# Nanobody recognition of a helical surface on a bacterial Mrr domain protein

The surface covered by the nanobody was largely helical, with aromatic and aliphatic side chains bordered by polar residues and loops. It belonged to a bacterial restriction endonuclease type IV Mrr domain-containing protein. All structures and binding effects described here were computed, not measured.

Target sequence: MGYSSFTLEKVKKQFNLYEENITLFDNINTQPVSAWLDNFLGIGIPLALSSGTEKAKSEFIIAPILFELNQRNIDHFMIYSGKNFDVDFEQGLNGECDFMLSKGKMTRTIESPIVALIEAKDHDIDKYLGQCVAQMVAAQLFNAQEGLTIDTIFGCVTTGETWQFLKLIEKNLLIDKNRYYINNIALLFGVLQKILDIYL

Starting nanobody, numbered sequentially along the chain: QVQLVETGGGLVQPGGSLKLSCAASGSSISRLAMGWYRQAPGKQRELVATMFGFVSLISEDSVKGRFTISRDNAKNTVYLQMNSLKPEDTAVYYCNAATPLPDGEEYWGQGTQVTVSS

Co-folded model of the target and the binder:
């Protein structure tokens, strides 16, 4: 049992979620990337795609994007990478999360509020929506256990090339009608910054 | 103002090893994208390795597995470990630091010569 055991159907039934497909983001301000990131991705993207593994995509595409995003919002968010996030073993809300963003300063322990979960996959985004949603539900529960009223959680399943965003607010699971792609990284950064701006 | 000083270059035989050091002052390397570039005679400067946070990249297959980038935050120093050196690795090696932001500053060291010959 654990996050990886959830299909979208299973997580919706178990947690009584109402799915809707909508446009999550409007009026996106594109965001330029640094010369460093542009240069890194020019090499990293071909390397990750030739190997095709989750690890290569995580290391050479997803992580550098998230770290430049964090630099733009320095001291406002913490990135947890490859951490176990065990919230409710009876409900199967346990296991490793690829990336979690928390609002707060650097600490060794996972601190509330958790605001976003990003799951790296080699392909077939739709197959992994359930796993991502389970992590989002866990984040919502974790924040509530800490006495916080933040119940809006964002999620993303990404291959590095394609980025599928989700939003969970109360029991409403909102899946973005649009996907975003690495070949328009300025638009992708605009979406990522728009998510973080909600919590600033 | 960030200042970068490279050391560790020199003459080495093929198959040998060198460890280049880049000591930074004026800012902590933990907040900077650090990199090594090289420029062989008659060629353009090219990226060899870079790192920011826990992400790093070695730029080319010809150096992959032979070169490693690392850092020591306590000494505010970044390193390039170069093993199994070949004559085609002969170049001036430059340390680079950049703030990974669109309008971020970029800094360069003076360079250190690496010569690989028998």
């Amino acid at each position: 049992m654990g996050y990886s055991s959830f299909t979208l159907e299973k997580v919706k039934k178990q947690f009584n979620l109402y799915e809707e497909n909508i446009t999550l983001f409007d009026n996106i301000n594109t965001q330029p990337v640094s010369a460093w990131l542009d240069n890194f991705l020019g090499i990293g993207i071909p390397l990750a795609l030739s190997s095709g593994t989750e690890k290569a995509k995580s290391e050479f595409i997803i992580a550098p994007i998230l770290f430049e995003l964090n630099q733009r919002n320095i001291d406002h968010f913490m990135i947890y990478s490859g951490k176990n996030f065990d919230v409710d073993f009876e409900q199967g809300l346990n296991g490793e999360c690829d990336f979690m963003l928390s609002k707060g300063k650097m600490t060794r322990t996972i601190e509330s509020p958790i605001v976003a979960l990003i799951e790296a996959k080699d392909h077939d985004i739709d197959k992994y929506l359930g796993q991502c949603v389970a992590q989002m539900v866990a984040a919502q529960l974790f924040n509530a256990q800490e006495g916080l009223t933040i119940d809006t959680i964002f999620g993303c399943v990404t291959t590095g090339e394609t980025w599928q965003f989700l939003k969970l607010i109360e029991k409403n699971l909102l899946i973005d009608k649009n996907r975003y792609y690495i070949n328009n990284i300025a638009l992708l950064f605009g979406v990522l910054q728009k998510i973080l701006d909600i919590y600033l | 103002q960030v200042q970068l000083v490279e050391t560790g270059g020199g003459l080495v035989q093929p198959g040998g090893s060198l460890k280049l050091s880049c000591a930074a002052s004026g800012s902590s390397i933990s907040r900077l994208a650090m990199g090594w570039y090289r420029q062989a005679p008659g060629k353009q400067r090219e990226l060899v390795a870079t790192m920011f946070g826990f992400v790093s990249l070695i730029s080319e297959d010809s150096v992959k597995g032979r070169f490693t980038i690392s850092r020591d935050n306590a000494k505010n120093t970044v390193y390039l470990q170069m093993n199994s050196l070949k004559p085609e690795d002969t170049a001036v090696y430059y340390c680079n630091a950049a703030t990974p932001l669109p309008d971020g500053e970029e800094y360069w060291g003076q360079g250190t010569q690496v010569t690989v010959s028998s």

In the starting model, the binder's second complementarity-determining region (CDR2) laid Phe52, Phe54, Val55 and Leu57 across a patch that included target Trp36, Phe40, Phe60 and Phe67. In CDR3, Pro100, Leu101 and Pro102 extended the interface to target Pro32, Gln71 and Arg72.

## Round 1: F52L and P102S

Together, F52L and P102S were predicted to be deleterious. Binder Phe52 had rested against target Trp36, Phe67 and Gln71, and binder Pro102 against target Pro32, Val33 and Arg72. The variant could not be placed reliably. Losing either the aromatic face or the proline's rigidity may have been responsible.

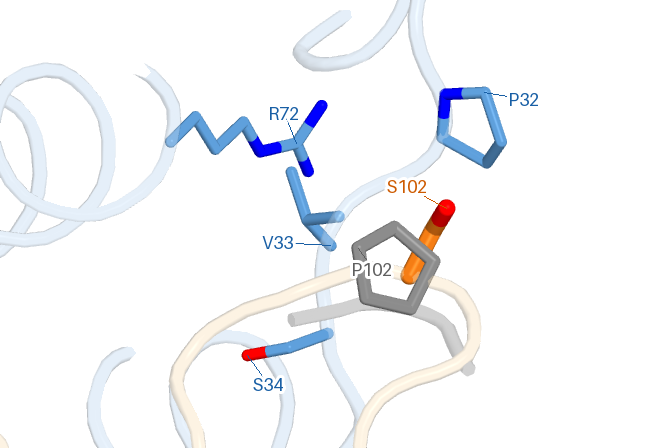
P102S beside target Pro32, Val33 and Arg72, with the old side chain gray, the new one orange and target residues blue. These views use one predicted model apiece and draw its polar contacts as dashes; some don't hold up in repeat predictions, and the text doesn't count them.

## Round 2: F52S

On its own, F52S was predicted to be strongly deleterious. No dependable bound model emerged. A small, polar serine could hardly replace a phenyl ring against target Trp36 and Phe67, which suggested that the ring was an anchor. The starting design was retained.

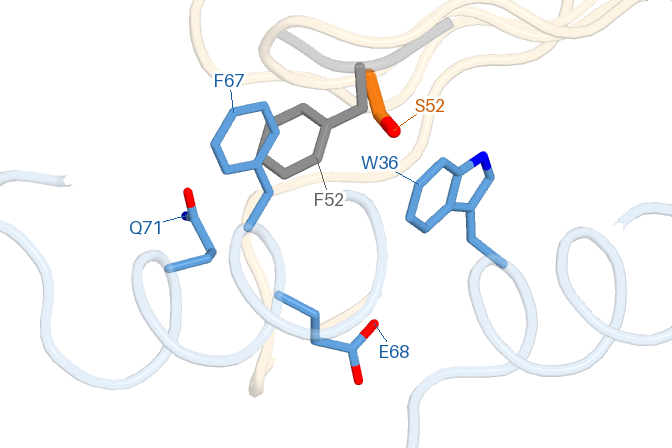
F52S overlaid on the earlier design's pose, with target Trp36, Phe67, Glu68 and Gln71.

## Round 3: F54Y

The mutation F54Y was predicted to be strongly beneficial. Binder Phe54 had contacted target Phe67 and Ser81. Tyrosine instead lay against target Ala63, Ser81 and Phe99 and formed a hydrogen bond to Ser81. Its hydroxyl apparently suited a site that offered a polar partner beside nonpolar surface.

Elsewhere, binder Phe52 gained target Phe40 and Pro64, and binder Ala98 met target Trp36. The losses included a hydrogen bond from binder Thr50 to that tryptophan. This variant became the best design so far.

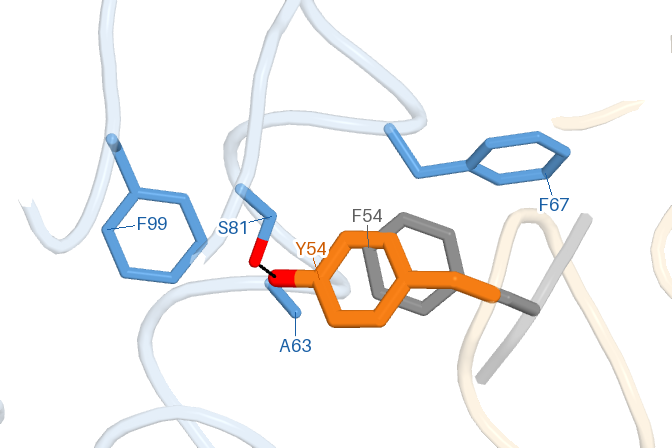
F54Y among target Ala63, Phe67, Ser81 and Phe99.

## Round 4: A33G and T99E

Combining A33G with T99E was predicted to be deleterious. Binder Ala33 had pressed its methyl group against target Trp36, which glycine scarcely reached, and binder Tyr54 lost target Phe99. Binder residue 99 only grazed target Ser34 before and after, making the missing methyl the likelier, though unproven, cause.

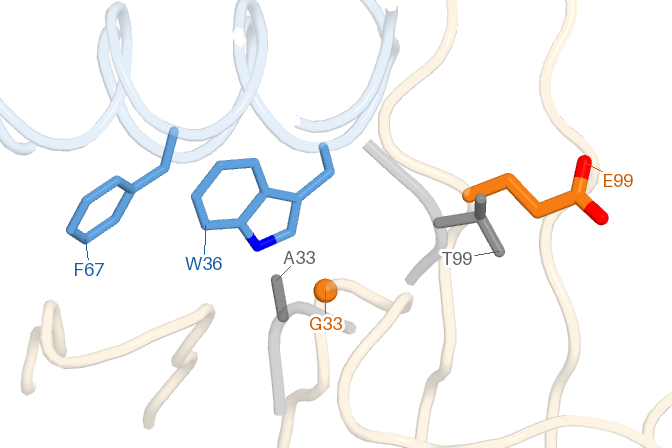
A33G and T99E, shown with target Trp36 and Phe67.

## Round 5: L32W and P102D

The prediction for L32W with P102D was strongly deleterious. Binder Leu32 had only brushed target Phe67, whereas binder Pro102 had sat against target Pro32 and Arg72. Although aspartate can pair with arginine, no convincing complex resulted. A loosened CDR3 or the bulk of tryptophan could have been the obstacle.

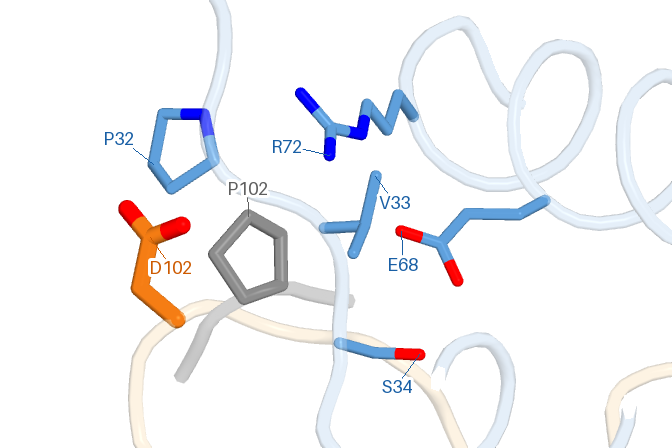
P102D superimposed on the earlier design's pose, near target Pro32, Glu68 and Arg72.

## Round 6: A33Y and P100K

A33Y and P100K were jointly predicted to be strongly deleterious. Both original residues had contacted target Trp36, and the proline had also met target Phe67, Glu68 and Gln71. The variant's placement was uncertain, but the larger side chains plausibly crowded the tryptophan.

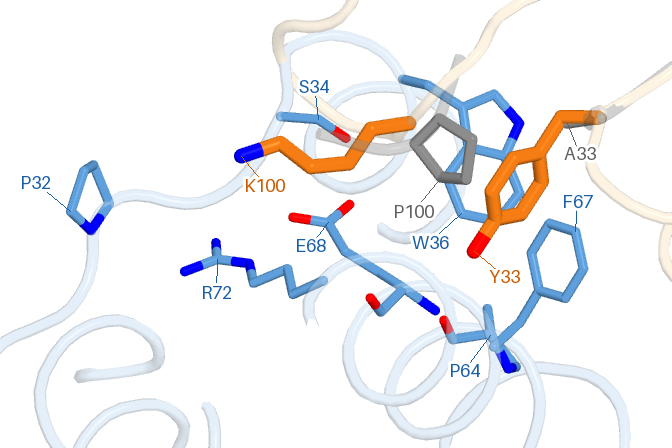
A33Y and P100K laid onto the earlier design's pose, with target Trp36, Phe67 and Glu68.

## Round 7: Y54F and V55T

The reversion Y54F, paired with V55T, was predicted to be strongly deleterious. Binder residue 54 gave up target Ala63, Ser81 and Phe99, along with its hydrogen bond, and returned to target Phe67. Binder residue 55 shifted from target Glu59 to Phe40, Pro64 and Phe67, a nonpolar setting for threonine. Much of the starting arrangement reappeared, consistent with the tyrosine hydroxyl having organized the newer one.

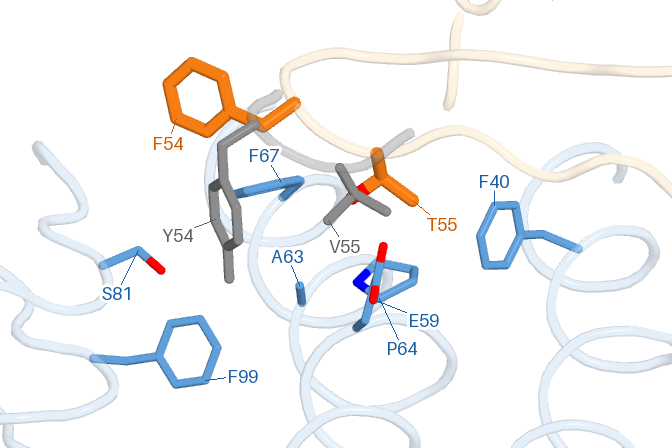
Y54F and V55T with target Phe40, Glu59, Phe67, Ser81 and Phe99.

## Round 8: F52L and L57I

A deleterious effect was predicted for F52L with L57I. Binder Leu52 kept target Trp36 and Phe67 but lacked the ring's reach to Phe40, Ala63 and Pro64. Binder Ile57 retained target Phe40, Leu47 and Phe60 and added Ile43. The reduced coverage at position 52 thus seemed the more probable cost.

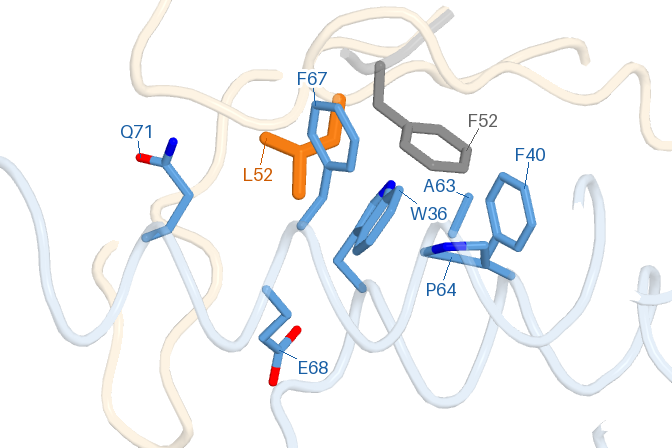
F52L amid target Trp36, Phe40, Ala63, Pro64 and Phe67.

## Round 9: F52Y and L101T

F52Y with L101T was predicted to be strongly deleterious. No reliable binding geometry was found. Binder Phe52 had occupied mostly nonpolar surroundings, including target Trp36, Phe40 and Phe67, where a hydroxyl might have lacked a partner. Shortening binder Leu101, which had leaned on target Arg72, may also have contributed.

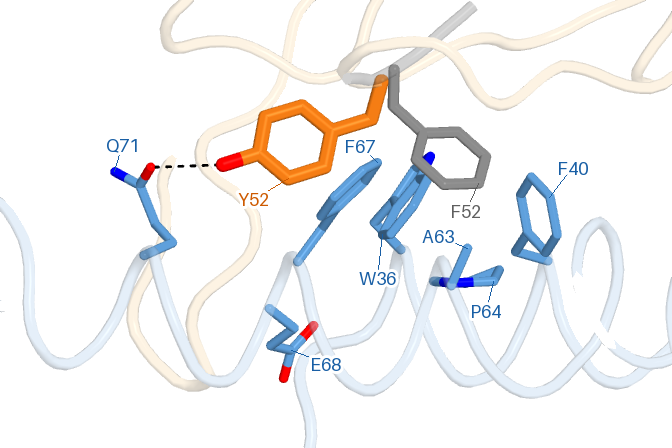
F52Y with target Trp36, Phe40, Pro64 and Phe67.

## Round 10: Y54L and L101W

Introducing Y54L and L101W was predicted to be strongly deleterious. Leucine had neither the ring nor the hydroxyl that binder Tyr54 had presented to target Ser81 and Phe99, while tryptophan needed more room than binder Leu101 beside target Arg72. Without a trustworthy complex, both explanations remained tentative.

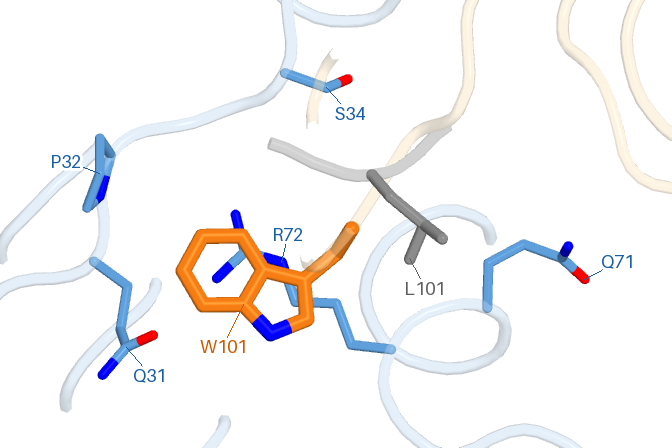
L101W near target Pro32, Gln71 and Arg72.

## Round 11: R31G and V55P

For R31G with V55P, the predicted effect was strongly deleterious. Binder Arg31 had contacted target Ile74 and formed a salt bridge with target Asp75, which glycine could not do. Binder Val55 had met target Glu59, and proline there may have distorted CDR2. The new contacts could not be established.

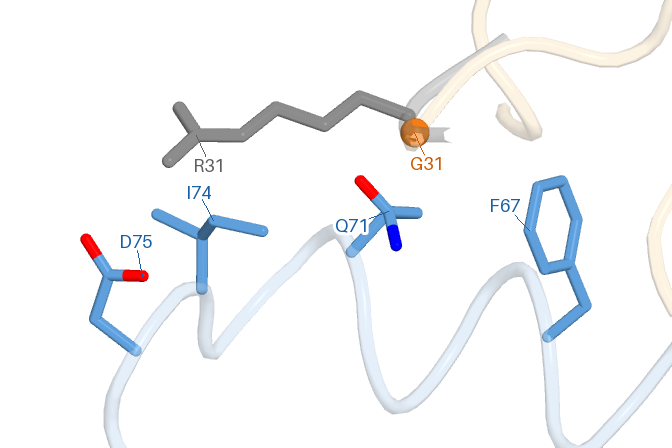
R31G overlaid on the earlier design's pose, beside target Gln71, Ile74 and Asp75.

## Round 12: L32Y and G53P

The pair L32Y and G53P was predicted to be strongly deleterious. Both original residues had merely skimmed target Phe67, and the variant had no well-defined bound position, so contacts explained little. Proline may have forbidden a backbone turn that glycine allowed.

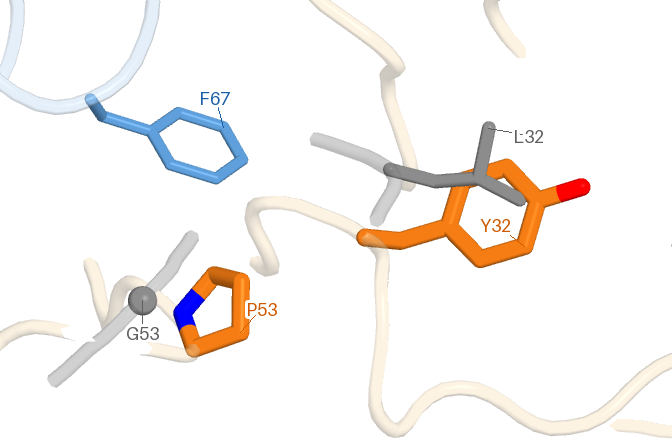
L32Y and G53P with target Phe67.

## Round 13: S30R and Y54F

S30R combined with Y54F was predicted to be strongly deleterious. Binder Ser30 had lightly touched target Phe67 and Gln71, and arginine found no lasting partner. Binder residue 54 again lost its hydrogen bond and left target Ala63, Ser81 and Phe99 for Phe67. The parallel with round 7 strengthened the case for the hydroxyl.

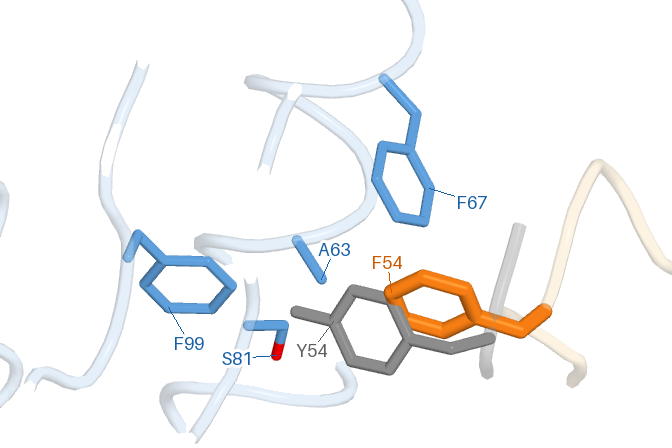
Y54F among target Ala63, Phe67, Ser81 and Phe99.

## Round 14: S30N and E106D

Together, S30N and E106D were predicted to be beneficial. Binder Asn30, like serine, only grazed target Phe67 and Gln71, and neither acid at binder position 106 made a persistent target contact. The contacts did not explain the gain. Both mutations joined F54Y in the best design so far.

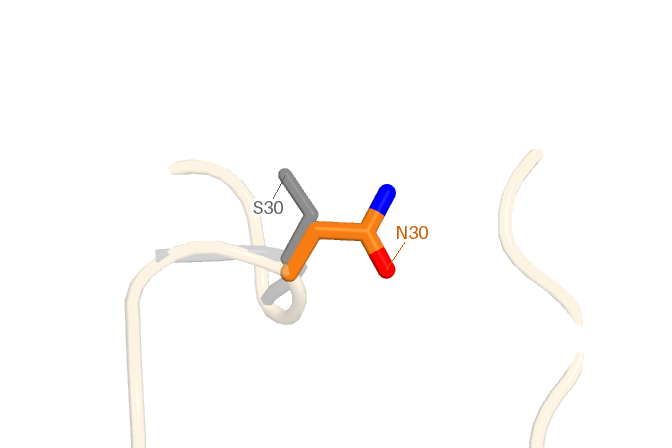
S30N, with no target residue close enough to be drawn.

## Round 15: V55T and L101T

The mutations V55T and L101T were predicted to be deleterious in combination. Binder Val55 had rested on target Glu59 and Phe60, whereas threonine only brushed Glu59 and Ala63. Binder residue 101 kept target Arg72 but lost Gln71, and binder Tyr54 lost target Ala63. Nonpolar side chains appeared to fill one or both sites better.

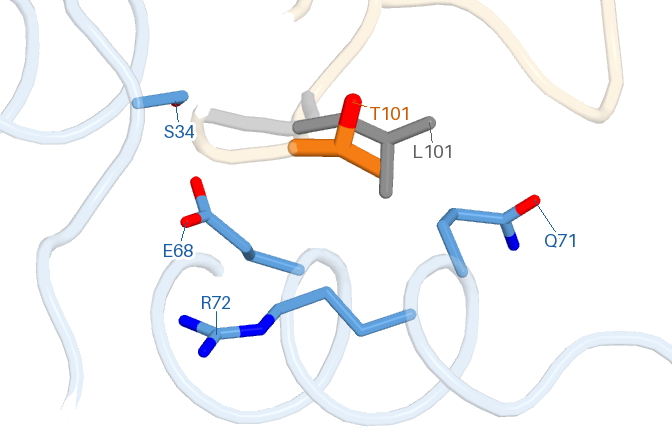
L101T beside target Glu68, Gln71 and Arg72.

## Round 16: S56T and T99E

A beneficial effect was predicted for S56T with T99E. Binder residue 56 stayed in marginal contact with target Phe60, while binder Glu99 skimmed target Trp36 as well as Ser34. These small differences offered no clear cause, although the result suggested that A33G had been the liability in round 4. Both mutations were carried forward.

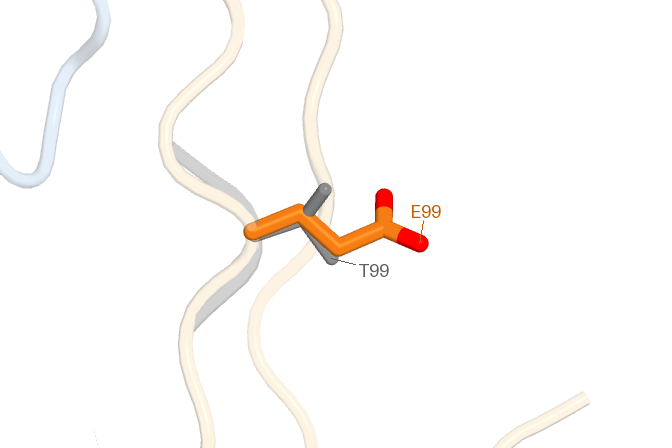
T99E, with no target residue near enough to appear.

## Round 17: L57K and L101M

L57K with L101M was predicted to be strongly deleterious. Binder Leu57 had nestled against target Phe40, Leu47 and Phe60, and binder Leu101 against target Gln71 and Arg72. The complex could not be modelled with confidence. Placing lysine's charge in a hydrophobic patch seemed more disruptive than the conservative change to methionine, but neither was tested alone.

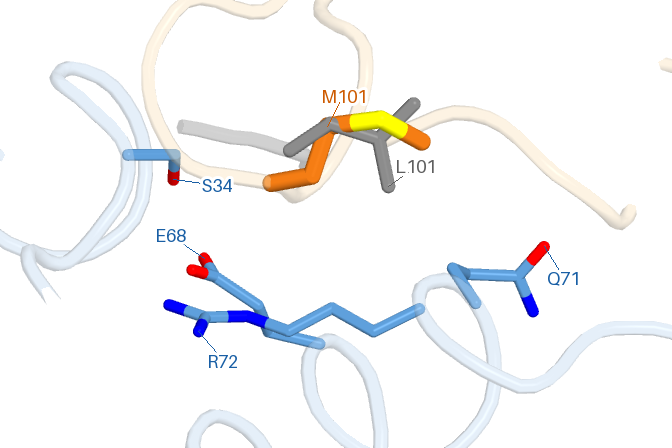
L101M superimposed on the earlier design's pose, with target Glu68, Gln71 and Arg72.

## What the target wants from a binder

The best design overall came from round 16 and carried S30N, F54Y, S56T, T99E and E106D. Relative to the start, this set was predicted to be strongly beneficial, and its interface was modelled with confidence.

Final sequence: QVQLVETGGGLVQPGGSLKLSCAASGSSINRLAMGWYRQAPGKQRELVATMFGYVTLISEDSVKGRFTISRDNAKNTVYLQMNSLKPEDTAVYYCNAAEPLPDGEDYWGQGTQVTVSS

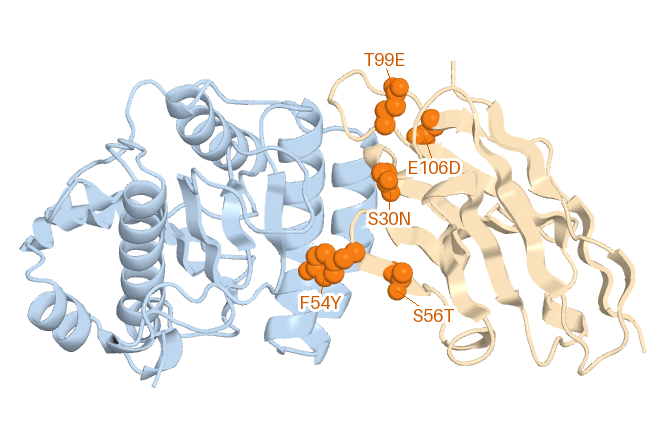
The final complex, with the target pale blue, the binder pale orange and side chains that differ from the start as orange spheres.

The predictions favored a distinct aromatic residue at each of two CDR2 sites. Binder Phe52 suited the nonpolar cluster of target Trp36, Phe40, Pro64 and Phe67. Binder Tyr54, the only improvement tested alone, suited the mixed surface of target Glu59, Ala63, Ser81 and Phe99. Its hydrogen bond went to target Ser58 in the final model, so the preference for tyrosine was clearer than the identity of its partner.

Around these anchors, the favored designs kept aliphatic binder Val55 and Leu57 against target Phe60, and small binder Ala33 and Ala98 against target Trp36. Binder Pro100, Leu101 and Pro102 provided a stiff, nonpolar segment along the helix bearing target Gln71 and Arg72, while binder Arg31 supplied a positive charge for target Asp75.

The predictions disfavored shrinking binder Phe52 or removing the hydroxyl of binder Tyr54. On the less certain evidence of paired mutations, they also argued against polar or charged replacements at binder positions 55, 57 and 100 to 102, tyrosine at 52, large rings at 32 and 33, and proline within CDR2.